Client: The target is an OmpR/PhoB-type domain-containing protein from Alicyclobacillaceae: MGHDKESHISLGDDCYIDLDGAVLIKDGEVRYLTPIAFHLFRFLAEHIGEVVSSDDLFRRGWGKETMAQRDELYVFIRQIRIQLEDDPNDPMCLKTLRRRGYVLLARKKHGSGCTV

The starting design is a 94-residue minibinder: GLEEELKGLLAEHQRLIDESDYGNYKHAFIFHNITIQMNQLLKYFDPNDPKVKKAFKKLERAFKKVYRKAKKYRRKMSKKLNKVERKIAKVEAQ

The predicted pose of the binder on its target:
């Protein structure tokens, strides 16, 4: 298969990033993100299970920090959740940890990610 | 029992975090759109035109209004979150 030439980042059950295509594959469907949202998402996925502070997310994702970028983080986090979460208003994967930052957790589909 | 109370408090805490995120997103989205409109005025129009100056001042007033609302909202949500966190700490100490 083409898996050996392209890097995928697993995000749990039926969910992964295709780095070559710069897309999210969720439940077999291609989901698109804006370039900035995808860049942030990839950084979170590279640190899956780890808490990433808002400051680190900006610095490591963009290389520099500006004042306008803090408010825009809420916009890009929402854009990611719209594509990633089953319910963007009840996120199960991309979680906010108050006063700490964000953590991306592997997706769990109880019974639905299993082929019978 | 204390275990059931703690589970309920943790669920409420998470619900409030998610609610706060959505409210912060809504305010940030308005800021984002106002900033885009300000930049478009400066890029495509004569900044010395009285009509452009008037439109820019209207956007500045809208920005200040949203800023005050966002600050008040964040303070309100912080109070709610702090209250739940104090309850959690109390139960965990028992």

Consultant: All structures and outcomes here are computed predictions, with no experimental confirmation.

Client: Binder Phe63 has no steady contact with the target. Is F63R expected to let the binder engage more strongly?

Consultant: Yes, far more strongly in the prediction. Arg63 makes no steady contact either, so the contacts don't explain the gain. This mutant becomes the baseline.

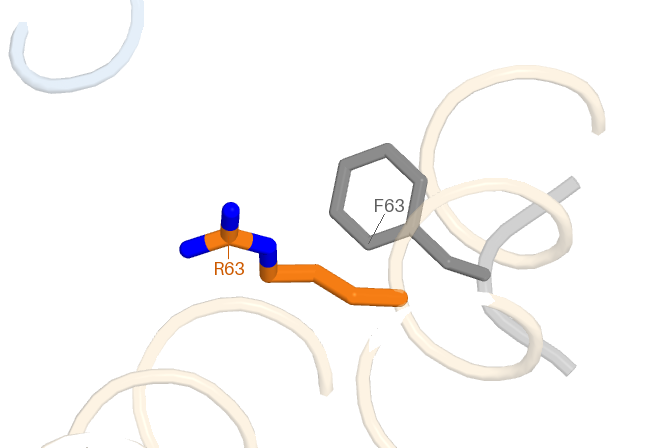
F63R, with the old side chain gray and the new one orange; target residues, otherwise blue, are too distant to be drawn. Here and below, any dashes link polar atoms that lie close in one sampled model; some don't hold up in repeat predictions, and the text doesn't count them.

Client: Binder Leu2 has no lasting contact, Asn24 rests against target Tyr74, and Asn82 hydrogen-bonds to target Arg98 and Arg99. Would L2E/N24Y/N82R bind more weakly than the baseline, or more strongly?

Consultant: Much more weakly, by prediction. No reliable pose emerges, and the mutations' effects can't be separated. The baseline stays.

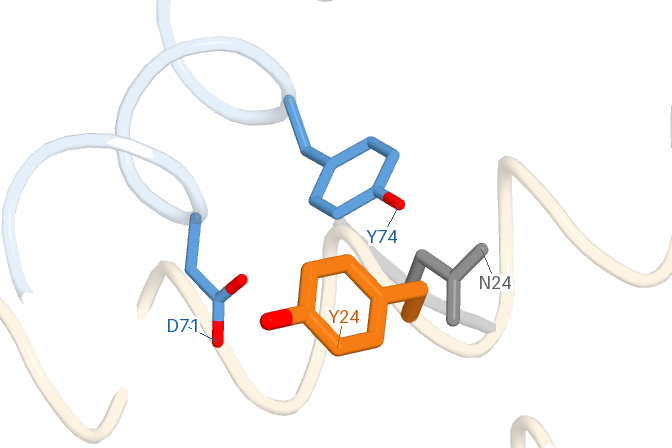
N24Y overlaid on the baseline pose, with target Asp71 and Tyr74.

Client: What does N24Y alone, replacing that neighbor of target Tyr74, do to binding?

Consultant: It greatly weakens predicted binding. Binder Tyr24 still touches target Tyr74, but the pose shifts. Binder Tyr25 loses that same ring, while Ser78 loses its hydrogen bond, and Glu85 its packing, with target Arg98. The added bulk probably pushes the binder out of place.

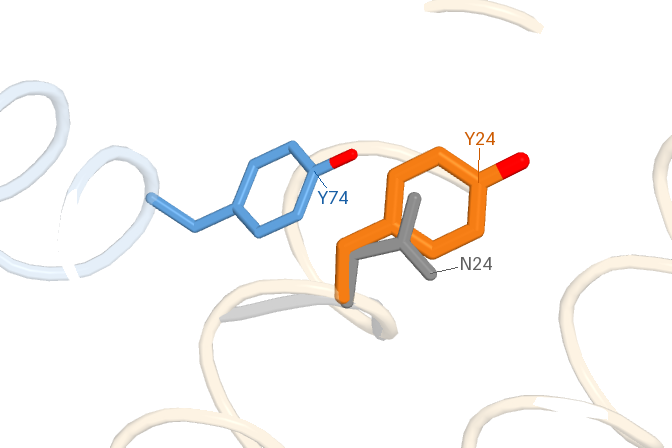
N24Y with target Tyr74.

Client: Is N24W, at the same spot beside target Tyr74, predicted to strengthen or weaken binding?

Consultant: It is predicted to weaken it sharply, leaving no dependable pose. Tyrosine and tryptophan both fare badly, which suggests there is little room here.

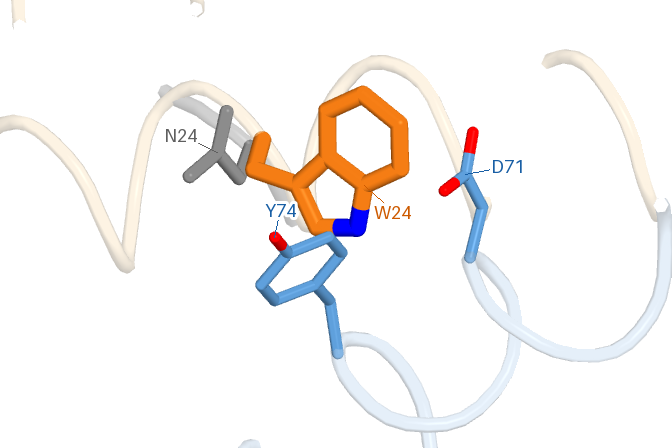
N24W overlaid on the baseline pose, with target Asp71 and Tyr74.

Client: N24Y/R74H/S78G changes binder Asn24 again, plus Arg74, which forms a salt bridge with target Asp71, and Ser78, which hydrogen-bonds to target Arg98. Will it engage more strongly?

Consultant: No, far less strongly in the model, and its placement is uncertain. N24Y could account for that alone, so we learn little about the other two.

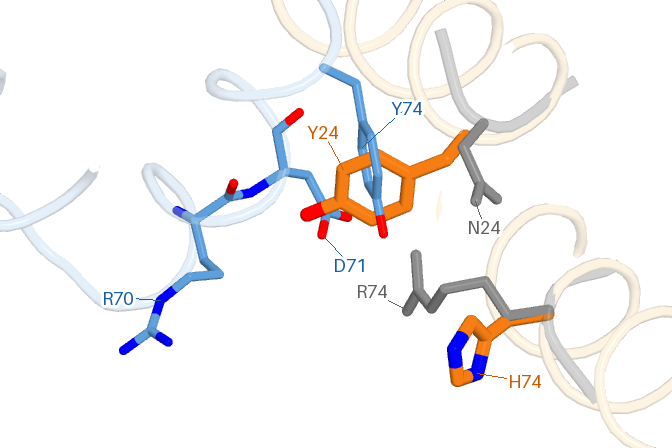
N24Y/R74H overlaid on the baseline pose, with target Arg70, Asp71 and Tyr74.

Client: Binder Asp21 pairs with target Arg81 and hydrogen-bonds to target Thr96, Ala28 sits against target Asp71 and Tyr74, and Phe31 has no steady partner. Would D21S/A28L/F31T be weaker or stronger?

Consultant: Much weaker, the prediction says, with no trustworthy pose. Serine lacks the charge for a salt bridge, a plausible cause that this mutant doesn't isolate.

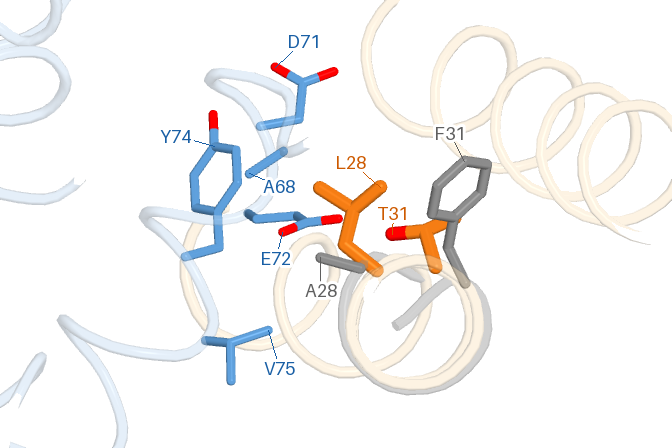
A28L/F31T with target Ala68, Asp71, Glu72, Tyr74 and Val75.

Client: Binder Tyr25 lies across target Tyr74, Val75 and Arg78. What does Y25N do to binding?

Consultant: It weakens modelled binding severely, and the binder finds no clear position. A small polar amide probably can't replace the broad surface that the ring lays on this target helix.

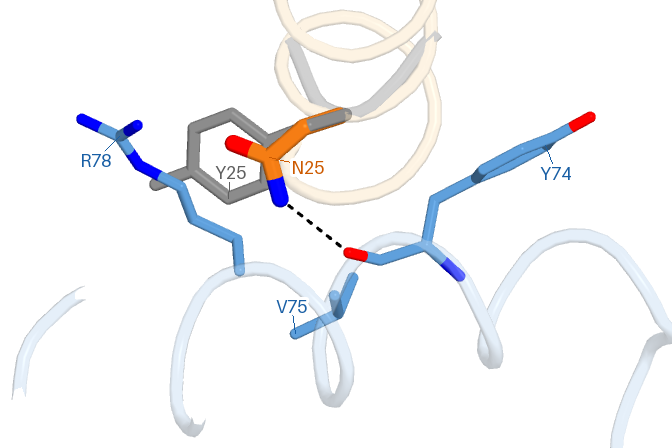
Y25N with target Tyr74, Val75 and Arg78.

Client: Binder Asp18 touches target Pro91, near the like charge of target Asp90. Binder Asn82 and Glu85 hold target Arg98 and Arg99 through hydrogen bonds and salt bridges, respectively. Is D18H/N82W/E85Y predicted to strengthen or weaken binding?

Consultant: Predicted to weaken it greatly. Without a reliable pose, I can only infer that two large aromatics may suit those arginines less than an amide and an acid do.

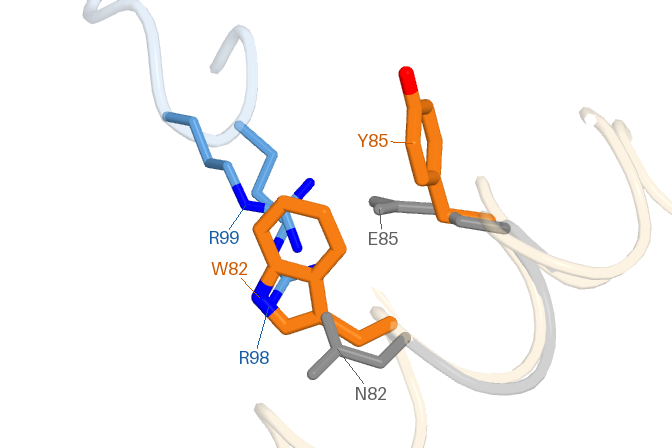
N82W/E85Y overlaid on the baseline pose, with target Arg98 and Arg99.

Client: D18L/Y25A/L81F replaces binder Asp18 beside target Pro91, Tyr25 on the target helix, and Leu81 against target Arg98. Will it engage more strongly?

Consultant: No, it is expected to engage far less strongly, and the pose is unresolved. Losing the Tyr25 ring is the likeliest cause, given Y25N.

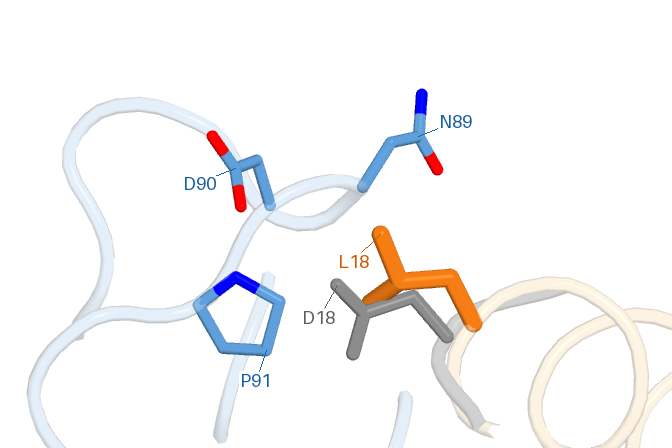
D18L with target Asn89, Asp90 and Pro91.

Client: Binder Leu81, Asn82 and Glu85 all meet target Arg98, and the latter two also reach target Arg99. Would L81D/N82Y/E85D be weaker or stronger?

Consultant: Far weaker, as computed, with no settled pose. The mutant adds negative charge near the arginines, so charge alone seems insufficient; reach and packing may matter too.

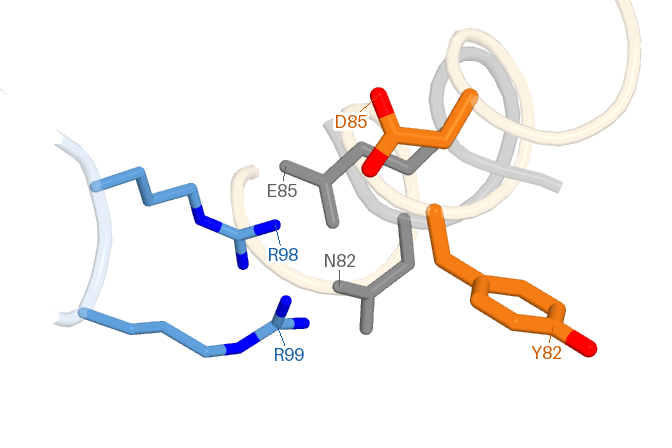
N82Y/E85D overlaid on the baseline pose, with target Arg98 and Arg99.

Client: What does D21H do, replacing only the binder's partner for target Arg81 and Thr96?

Consultant: It greatly weakens predicted binding and leaves the placement in doubt. Histidine is larger and mostly neutral. Like serine, it probably can't stand in for a carboxylate that serves both partners at once.

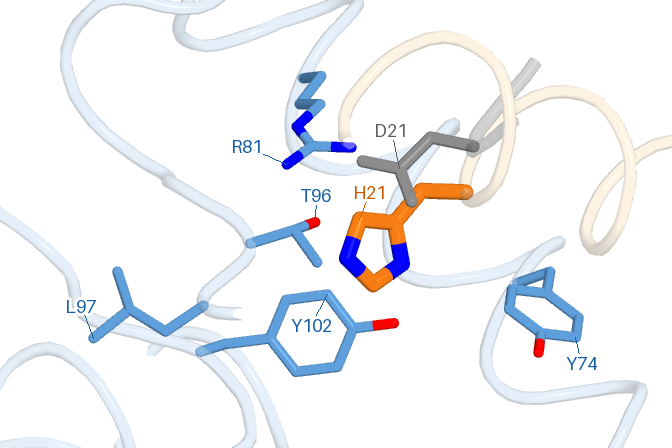
D21H overlaid on the baseline pose, with target Tyr74, Arg81, Thr96, Leu97 and Tyr102.

Client: Binder Ile17 leans on target Thr96, Phe31 has no steady contact, and Glu85 bridges target Arg98 and Arg99. Is I17S/F31M/E85Q predicted to strengthen or weaken binding?

Consultant: Predicted to weaken it by a wide margin, without a credible pose. Lost nonpolar packing, lost charge or both could be responsible.

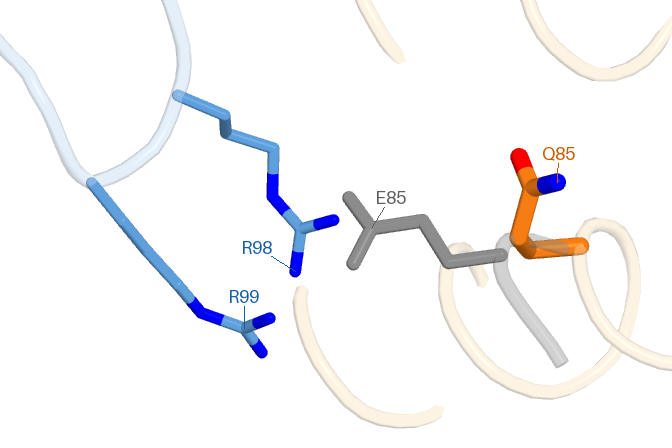
E85Q with target Arg98 and Arg99.

Client: Binder Tyr22 rests on target Arg78. Will Y22W let it engage more strongly?

Consultant: No, less strongly in the prediction, though the drop is smaller than those so far. Binder Trp22 still meets target Arg78, so the contacts offer no clear explanation.

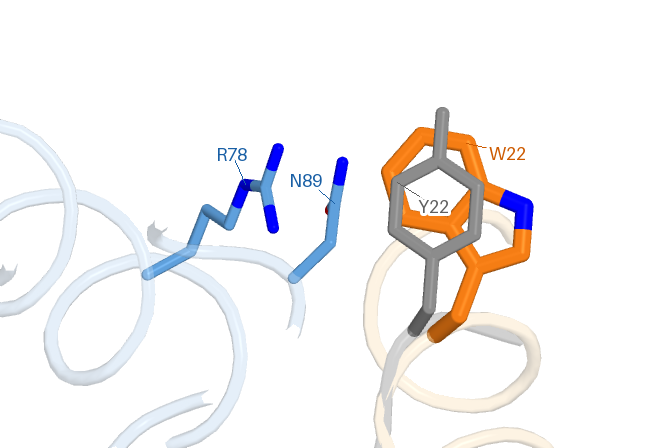
Y22W with target Arg78 and Asn89.

Client: Binder Phe29 grazes target Val75, Arg74 pairs with target Asp71, and Glu85 with target Arg98 and Arg99. Would F29Y/R74G/E85A be weaker or stronger?

Consultant: Much weaker is the prediction, and no pose stands out. The second helix loses its salt-bridging side chains and glycine may loosen it, but no single mutation can be blamed.

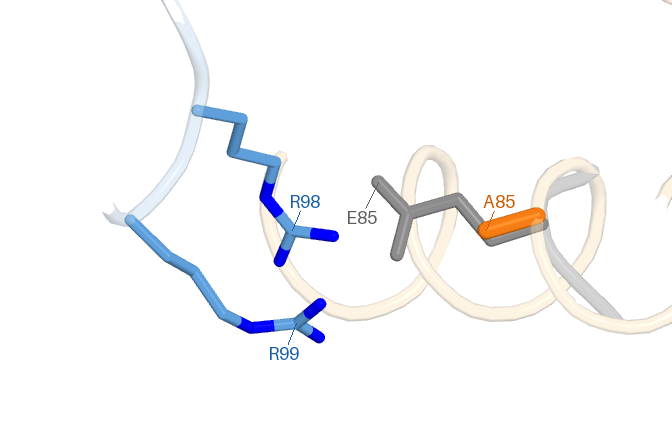
E85A overlaid on the baseline pose, with target Arg98 and Arg99.

Client: Y22T/R74N/N82Q changes binder Tyr22 on target Arg78, Arg74 opposite target Asp71, and Asn82 beside target Arg98 and Arg99. What does it do to binding?

Consultant: It weakens computed binding drastically, with no firm placement. Giving up a ring and a salt bridge together may be too costly. The baseline still carries only F63R.

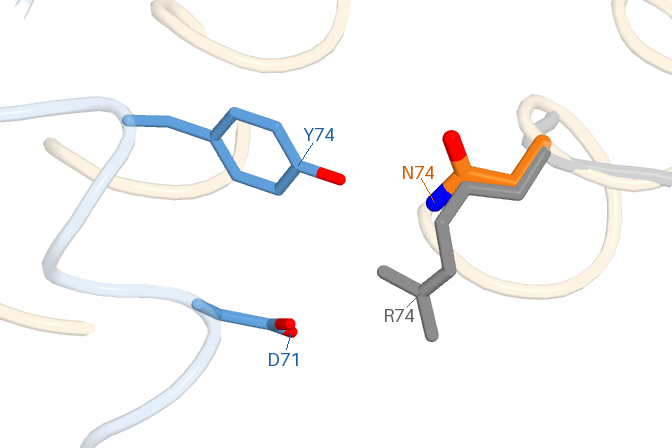
R74N overlaid on the baseline pose, with target Asp71 and Tyr74.

Client: Binder Ala28 touches target Asp71 and Tyr74, Tyr67 has no steady partner, and Asn82 hydrogen-bonds to target Arg98 and Arg99. Is A28L/Y67R/N82R predicted to strengthen or weaken binding?

Consultant: Neither; predicted binding stays about the same, so the baseline stands. Binder Leu28 keeps both neighbors, and Arg67 gains a hydrogen bond to target Gln69 and a salt bridge to target Asp71. However, binder Arg82 only brushes target Arg98, and binder Ser78 loses its hydrogen bond there. Gains and losses may cancel.

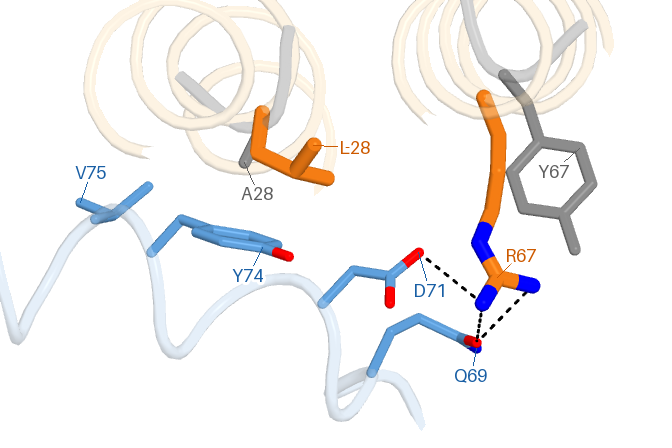
A28L/Y67R with target Gln69, Asp71, Tyr74 and Val75.

Client: D18Y/Y25W/L81Y enlarges binder Asp18 near target Asp90 and Pro91, Tyr25 on target Tyr74, Val75 and Arg78, and Leu81 on target Arg98. Will it engage more strongly?

Consultant: No, less strongly, as modelled. Binder Tyr18 lies against target Asp90 and Pro91 without the charge repulsion, and Tyr81 retains target Arg98, but Trp25 loses target Val75. That loss may outweigh new packing by binder Phe31 and His32, though the mutations aren't separated.

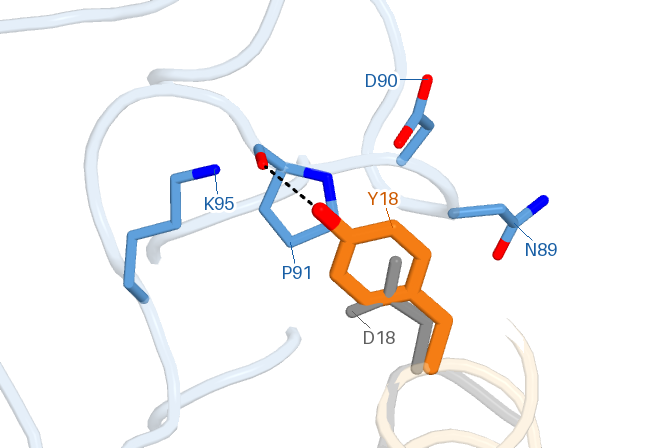
D18Y with target Asn89, Asp90, Pro91 and Lys95.

Client: Binder Asn24 meets target Tyr74, Phe29 just reaches target Val75, and Phe31 has no lasting contact. Would N24A/F29L/F31I be weaker or stronger?

Consultant: Far stronger, by prediction, and it becomes the baseline. Binder Ala24 keeps target Tyr74, Leu29 settles against target Val75, and Ile31 meets target Gln69 and Glu72. Binder His32 also gains target Val75 and Phe76, and Thr35 reaches target Met67. Smaller side chains probably let the helix sit closer, but the credit belongs to the set.

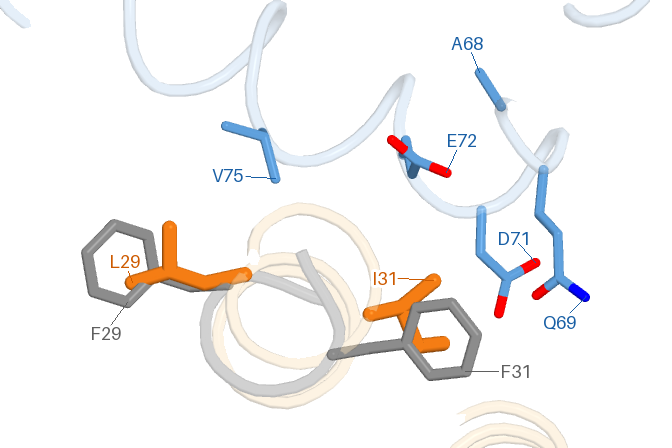
F29L/F31I with target Ala68, Gln69, Asp71, Glu72 and Val75.

Client: Which design ranks best overall?

Consultant: N24A/F29L/F31I/F63R, which has a confidently modelled interface and far stronger predicted binding than the start: GLEEELKGLLAEHQRLIDESDYGAYKHALIIHNITIQMNQLLKYFDPNDPKVKKAFKKLERARKKVYRKAKKYRRKMSKKLNKVERKIAKVEAQ

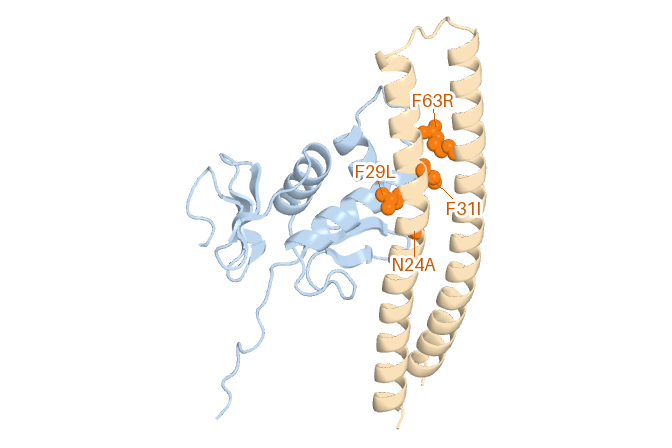
The final complex, with the target pale blue, the binder pale orange and side chains that differ from the start as orange spheres.

Client: What does this target want from a binder?

Consultant: The predictions favor a closely fitting first helix. Single mutations support aspartate at binder position 21, for target Arg81 and Thr96, and tyrosine at 22 and 25, for the target helix bearing Tyr74, Val75 and Arg78. Alanine at 24, leucine at 29 and isoleucine at 31 are favored as a group.

On the second helix, they favor binder Arg63, which in the final model touches target Gln69 and hydrogen-bonds to the backbone of target Met67. Binder Arg74 complements target Asp71, while binder Ser78, Leu81, Asn82 and Glu85 offer hydrogen bonds, packing and negative charge to the target's Arg98 and Arg99 loop. Those five are only changed in combinations, so their individual importance is less certain.

The predictions argue against large aromatics at binder position 24, tryptophan at 22, and removing either the acid at 21 or the ring at 25.